# A helical minibinder against sporulation initiation phosphotransferase F

The starting design was a 67-residue minibinder that laid two helices against sporulation initiation phosphotransferase F from Flavobacteriaceae. All structures and binding effects described here were computed rather than measured.

Target sequence: MTINTICIIDDDPIFVFGSKILLRNNSFASDYLICQNGKEALDVITPLIESEESLPEVIFLDLNMPIMDGWEFLDEFGKLSEENNIRIYILSSSVDSRDIERAKNYGMVNGFIAKPLTDAKIKELAQEIEG

Starting design: SSREEKIKRLEKLMEKMVKIQMALKAKRKAREEGGESEEDREEEARLEKELRKLAREFIELGRELMA

Structure prediction before any mutation:
């Protein structure tokens, strides 16, 4: 199954640039939405849910962002709809067991990944989603 | 192939840049809590300079991969 649209929520332009290159190199998705914080992401996604338009199938979510961080995004996103099939992967510069445990409280979170996103991890994710 | 080598180099640059960003965050947090020393400022400046150098190489390599 080919992923049509994914969303990257991260305010780090270097990380976003590199991630897009690696994801495109693997033909991971046809289209890429970029949001610099949780508020911007909610502003984009909420209307899509309400109008039943095509949603991003995968979200890569950074935890540390200005305006609205990743935890705040997950809290607000969880209020929108339980019927979406969006897979969320949290990306973090440091692996903290408390953050990993906290993430388990969010049913929409499919994984916790250490930055940076690598070619090997992208291939692993593609297999997981297709299989 | 040359593309595979560039992809691996891109990943290594990203890994180095993430580590430097974490080190800078740690130094800035320690400064806020414990005050500022000249050694800390000098190390922070060195890390910032290294990060800029890596970022330039990273962007150039990324452009080659998108071409």
């Amino acid at each position: 199954m080919t992923i049509n649209t994914i969303c990257i929520i991260d305010d780090d332009p270097i990380f976003v640039f590199g991630s897009k290159i690696l994801l495109r190199n693997n033909s991971f998705a046809s289209d890429y939405l970029i949001c610099q914080n949780g508020k911007e992401a909610l502003d984009v996604i909420t209307p899509l849910i309400e109008s039943e338009e095509s949603l991003p199938e995968v979200i890569f979510l950074d935890l540390n962002m200005p305006i609205m961080d990743g935890w705040e995004f997950l809290d607000e996103f969880g209020k929108l709809s339980e019927e979406n099939n969006i897979r969320i992967y949290i990306l973090s510069s440091s692996v903290d067991s408390r953050d990993i445990e906290r993430a388990k409280n969010y049913g929409m979170v499919n994984g916790f990944i250490a930055k940076p996103l690598t070619d090997a991890k992208i291939k692993e994710l593609a297999q997981e989603i297709e299989g | 192939s040359s593309r595979e080598e560039k992809i691996k180099r891109l990943e290594k640059l990203m890994e180095k840049m993430v580590k430097i960003q974490m080190a800078l965050k740690a130094k800035r947090k320690a400064r806020e809590e414990g005050g500022e020393s000249e050694e800390d400022r000098e190390e922070e400046a060195r890390l910032e300079k290294e990060l800029r150098k890596l970022a330039r190489e990273f962007i150039e390599l990324g452009r080659e991969l998108m071409a």

On the binder's first helix, Ile7, Leu10 and Met14 covered a target patch formed by Gly18, Ile21 and Leu22. Binder Glu11 hydrogen-bonded to the backbone of target Asp119, close to its acidic side chain, while binder Glu15 and Val18 rested on target Pro116. On the second helix, Phe58, Ile59, Leu65 and Met66 lay along the target's Ile14, Phe17 and Ile21.

## The target helix from Ile14 to Asn25

Predicted binding was severely impaired when the binder's isoleucine 7 was changed to glycine and glycine 62 to methionine. Ile7 had touched target Leu22 and Asn25, and Gly62 had grazed target Phe17 and Ile21. The mutant could not be placed reliably, so lost packing and new crowding remained only possible causes.

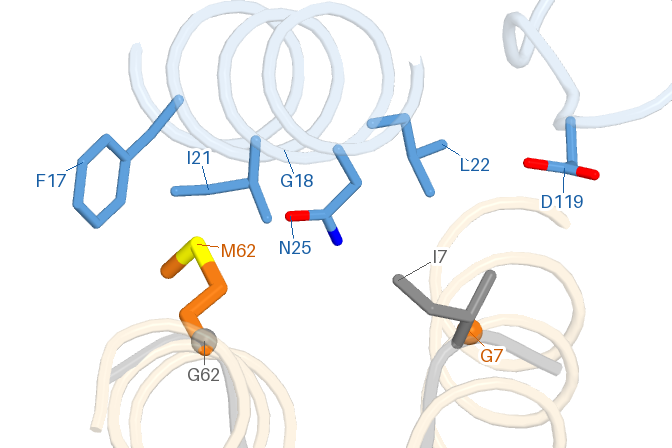
Isoleucine 7 to glycine and glycine 62 to methionine near target Phe17, Ile21 and Leu22, with old side chains gray, new ones orange and target residues blue. Each close-up shows one of several predicted models, with close polar atoms joined by dashes; the text follows the consensus of the predictions, so the two can differ.

With phenylalanine 58 changed to tyrosine and methionine 66 to phenylalanine, recognition was predicted to deteriorate. Tyr58 kept the ring's contacts and added hydrogen bonds to the target backbone at Ile14 and Gly18, while position 66 lost target Phe17. That loss, or the cost of burying a hydroxyl, may have outweighed the new bonds.

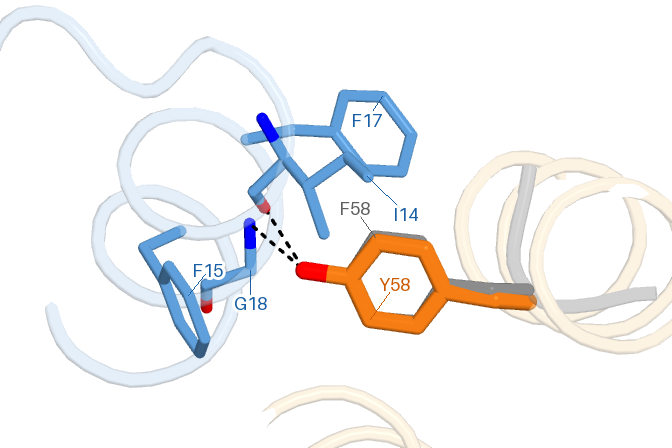
Phenylalanine 58 to tyrosine beside target Ile14, Phe17 and Gly18.

The computed effect of arginine 3 to lysine, leucine 10 to lysine, glutamate 11 to arginine and arginine 63 to lysine was a large reduction in binding. No dependable pose emerged. Leu10 had covered target Ile21 and Leu22, a nonpolar surface that probably offered a charged group little compensation for shedding water.

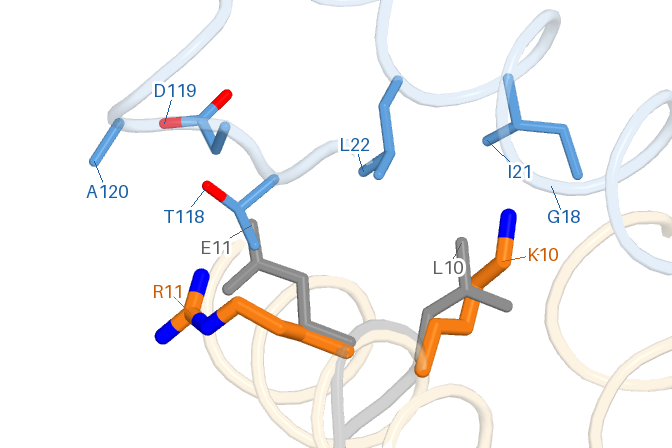
Glutamate 11 to arginine and leucine 10 to lysine, overlaid on the earlier pose near target Ile21, Leu22 and Asp119.

Modelled binding was roughly preserved under isoleucine 7 to valine, leucine 10 to isoleucine, alanine 55 to valine and glycine 62 to serine. Positions 7 and 10 stayed nonpolar but lost target Leu22, and binder Arg3 lost its hydrogen bond to target Asn25. New contacts from Ser62 to target Phe17 and binder Met14 to target Phe15 may have compensated. The starting design remained the best so far.

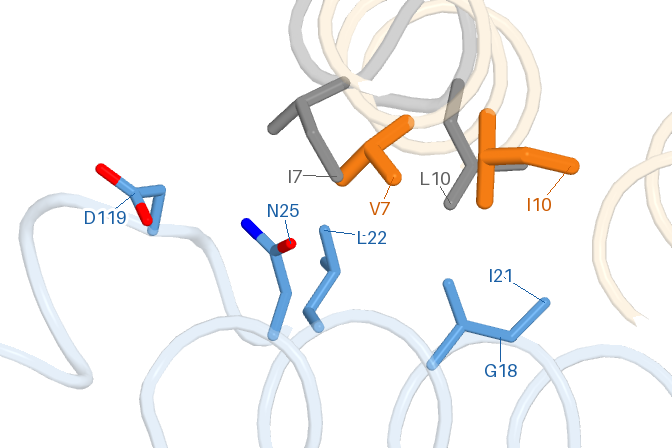
Isoleucine 7 to valine and leucine 10 to isoleucine near target Ile21, Leu22 and Asn25.

## Around the target's Asp12 and Asp119

Recognition was expected to deteriorate sharply with leucine 10 to glutamate, glutamate 11 to aspartate, glutamine 21 to alanine and leucine 65 to isoleucine. The binder's placement became uncertain. Plausible liabilities included a charge facing target Ile21 and Leu22, and removal of the amide that had bonded to target Asp12.

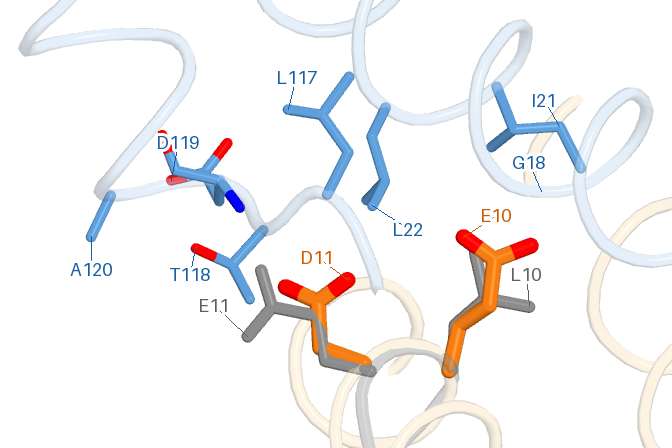
Glutamate 11 to aspartate and leucine 10 to glutamate, overlaid on the earlier pose near target Leu22 and Asp119.

The predicted effect of isoleucine 7 to methionine, glutamate 11 to lysine, glutamine 21 to arginine and arginine 63 to phenylalanine was a reduction in binding. Lys11 and Arg21 formed salt bridges with target Asp119 and Asp12, respectively. However, position 11 gave up its backbone hydrogen bond and its contact with target Thr118, and binder Leu10 left target Leu22. Charge pairing apparently did not repay the poorer fit.

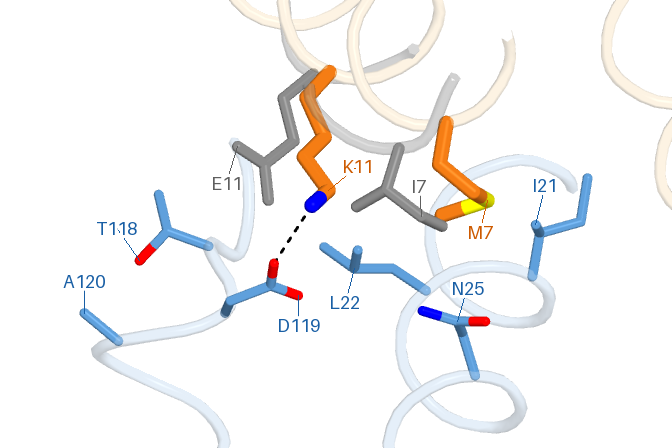
Glutamate 11 to lysine and isoleucine 7 to methionine near target Leu22, Asn25 and Asp119.

Computed binding was greatly impaired under isoleucine 7 to valine, leucine 10 to serine, methionine 17 to phenylalanine and valine 18 to threonine. Phe17 and Thr18 of the binder retained contact with target Ile14 and Pro116, but Ser10 scarcely reached target Ile21 and Leu22. Since Val7 had been tolerated in another combination, the small, polar Ser10 was a likelier cause.

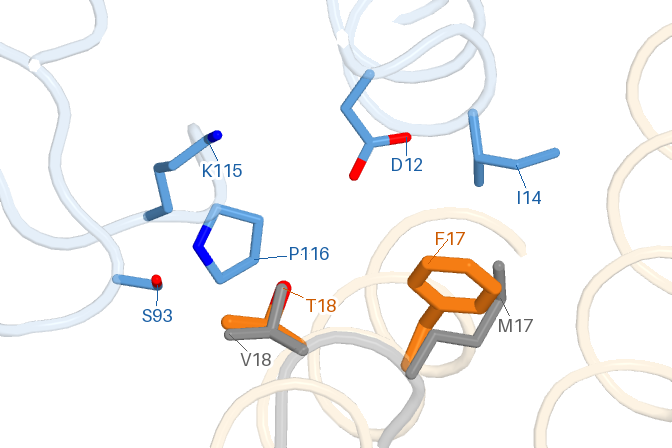
Valine 18 to threonine and methionine 17 to phenylalanine near target Ile14 and Pro116.

With glutamate 11 to glutamine, methionine 17 to histidine, alanine 26 to glutamate and leucine 51 to phenylalanine, recognition was predicted to improve. Gln11 kept the hydrogen bond to the backbone of target Asp119 without the neighbouring like charge. His17 hydrogen-bonded to target Asp12 and nestled against target Ile14 and Phe15. Phe51 also reached Ile14, whereas Glu26 made no lasting contact. No substitution could be credited alone, and all four were carried forward in the new best design so far.

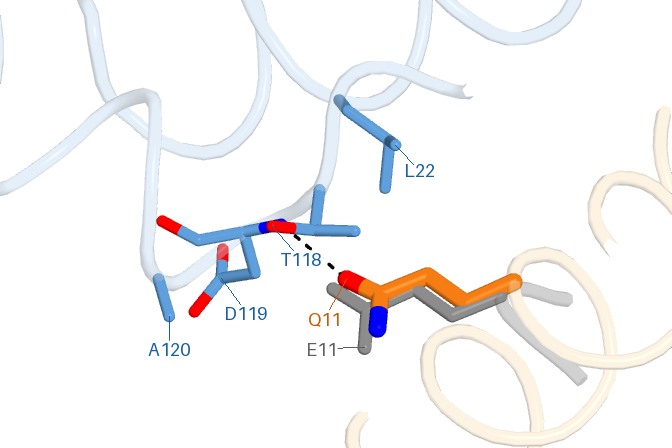
Glutamate 11 to glutamine beside target Leu22, Thr118 and Asp119.

## The target loop at Pro116 and Thr118

Against this new design, the modelled effect of isoleucine 7 to methionine and valine 18 to serine was a reduction in binding. Met7 kept the earlier contacts and added target Ile21. Val18 had sat among target Phe15, Ser93, Lys115 and Pro116, but Ser18 only brushed the latter two, suggesting that this site needed nonpolar bulk.

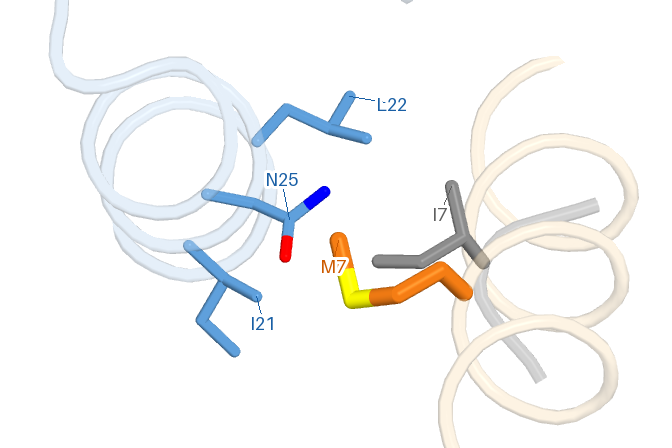
Isoleucine 7 to methionine beside target Ile21, Leu22 and Asn25.

Predicted binding was impaired under glutamine 11 to valine, histidine 17 to glutamine, phenylalanine 58 to leucine and leucine 65 to phenylalanine. Positions 11 and 17 lost their hydrogen bonds to target Asp119 and Asp12, along with some packing. Gains elsewhere, including a salt bridge from binder Lys25 to target Asp11, seemed insufficient.

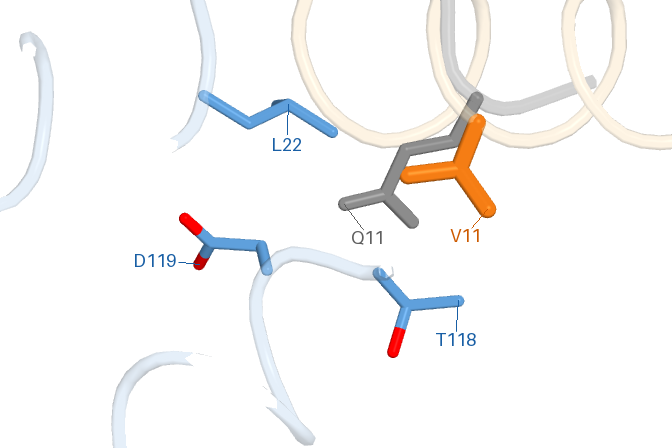
Glutamine 11 to valine near target Leu22, Thr118 and Asp119.

With glutamine 11 to leucine and glutamate 15 to arginine, recognition was expected to continue essentially unaltered. Leu11 lost the hydrogen bond but still touched target Leu22 and Thr118, and Arg15 stayed on target Pro116. The bond thus appeared dispensable when an uncharged side chain filled the site. Neither substitution was retained.

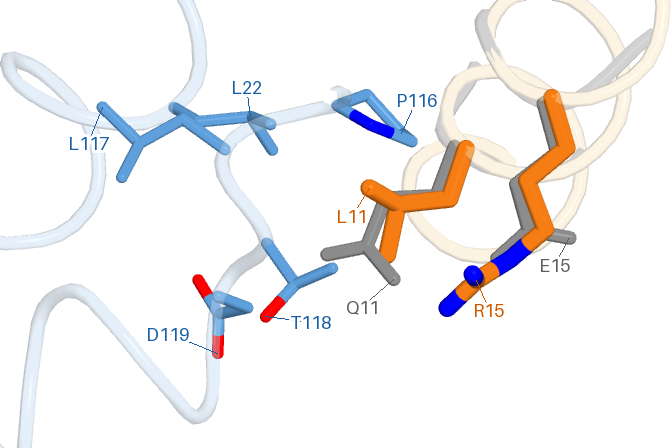
Glutamine 11 to leucine and glutamate 15 to arginine near target Leu22, Pro116 and Thr118.

## The second helix and the target's Ile14 and Phe17

The computed effect of phenylalanine 58 to isoleucine and methionine 66 to alanine was an improvement in binding. Ile58 kept target Ile14 but released Phe17 and Gly18, and Ala66 only skimmed target Ile21. Binder Ala55 and Ile59 gained contact with target Ile14 as Phe51 lost it, and binder Gln21 bonded to target Asp12. The smaller side chains may have let the helices settle differently. This mutant became the best design so far.

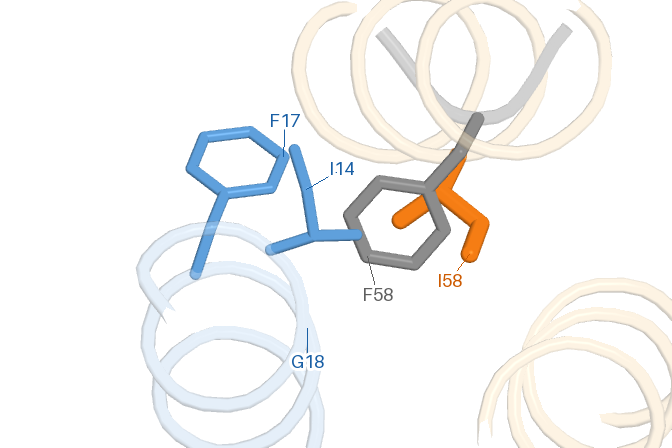
Phenylalanine 58 to isoleucine near target Ile14, Phe17 and Gly18.

Modelled binding was about preserved under isoleucine 7 to methionine and isoleucine 59 to leucine. Met7 traded target Asp119 for Ile21, binder Leu10 lost target Leu22, and Leu59 kept target Ile14 and Phe17. Both sites seemed to accept another nonpolar shape, but the mutant was not adopted.

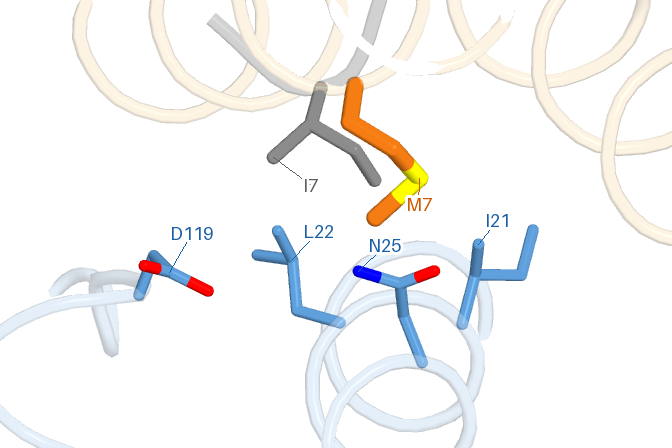
Isoleucine 7 to methionine near target Ile21, Leu22, Asn25 and Asp119.

With glutamate 15 to leucine and isoleucine 59 to valine, recognition was predicted to continue much as before. Leu15 rested on target Pro116 as glutamate and arginine had, suggesting that charge mattered little there. Val59 kept target Phe17 but lost Ile14. The best design so far stood.

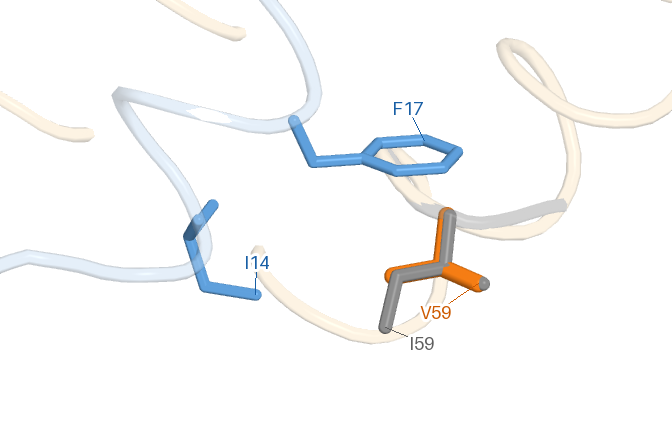
Isoleucine 59 to valine near target Ile14 and Phe17.

The predicted effect of glutamine 11 to glutamate, phenylalanine 51 to leucine, isoleucine 58 to phenylalanine and alanine 66 to methionine was a large reduction in binding. These reversions restored the broader contacts of positions 58 and 66, yet binder Ile59 lost target Ile14. Glu11 kept its backbone hydrogen bond but no longer lay against target Asp119. The restored bulk and charge may both have contributed, and keeping binder His17 did not prevent the decline.

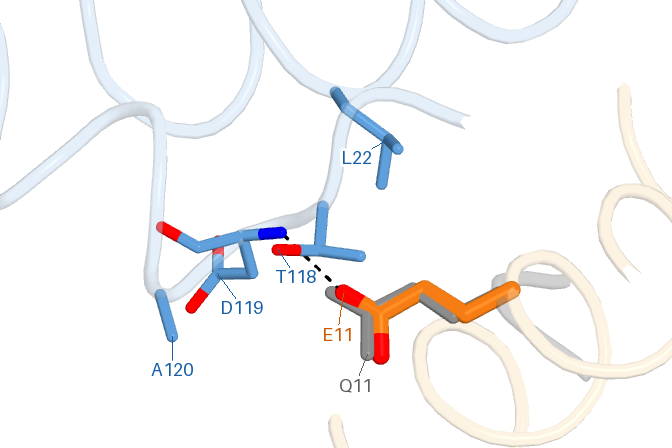
Glutamine 11 to glutamate beside target Leu22, Thr118 and Asp119.

Computed binding was broadly preserved under alanine 30 to leucine and alanine 66 to leucine. Position 30 still had no stable target contact, while Leu66 reached target Phe17 and Ile21 without evident benefit. Small size at position 66 therefore seemed unnecessary, pointing to Ile58 as the likelier source of the earlier gain. Neither leucine was kept.

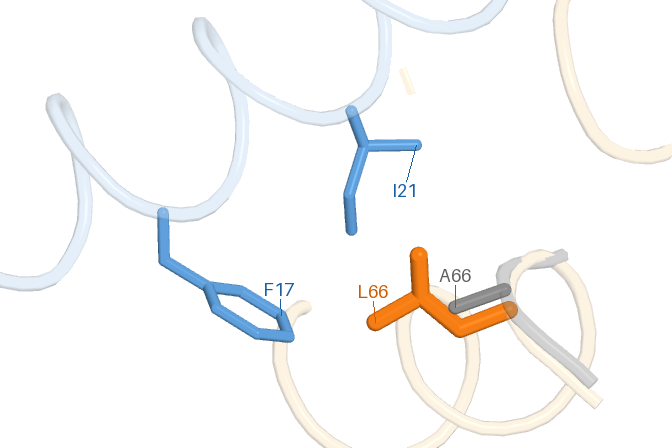
Alanine 66 to leucine beside target Phe17 and Ile21.

## The interface as a whole

The best design overall carried Gln11, His17, Glu26, Phe51, Ile58 and Ala66. It was predicted to bind far better than the starting design, with a confidently modelled interface.

Final design: SSREEKIKRLQKLMEKHVKIQMALKEKRKAREEGGESEEDREEEARLEKEFRKLAREIIELGRELAA

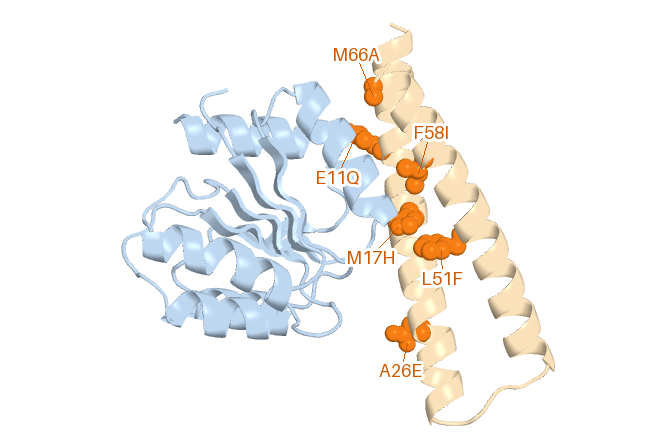
The final complex, with the target pale blue, the binder pale orange and side chains that differ from the start as orange spheres.

The predictions favored nonpolar side chains at binder positions 7 and 10 against target Ile21 and Leu22, and valine at 18 against the target's Pro116 loop. Binder Met14 bridged that loop and the target helix, although it was never varied. Position 11 fared best with uncharged glutamine or leucine, while His17 and Gln21 supplied hydrogen bonds to target Asp12. On the second helix, the preference was for isoleucine at 58 and an aliphatic residue at 59, over target Ile14 and Phe17. Binder position 15 was permissive, and 66 accepted alanine or leucine.

The predictions disfavored designs with glycine at 7, a polar or charged residue at 10, either charge at 11, a hydroxyl at 18 or an aromatic ring at 58. Because every mutant combined substitutions, these preferences remained inferences. Added salt bridges and hydrogen bonds did not rescue predicted binding in mutants that gave up the close fit of their existing side chains.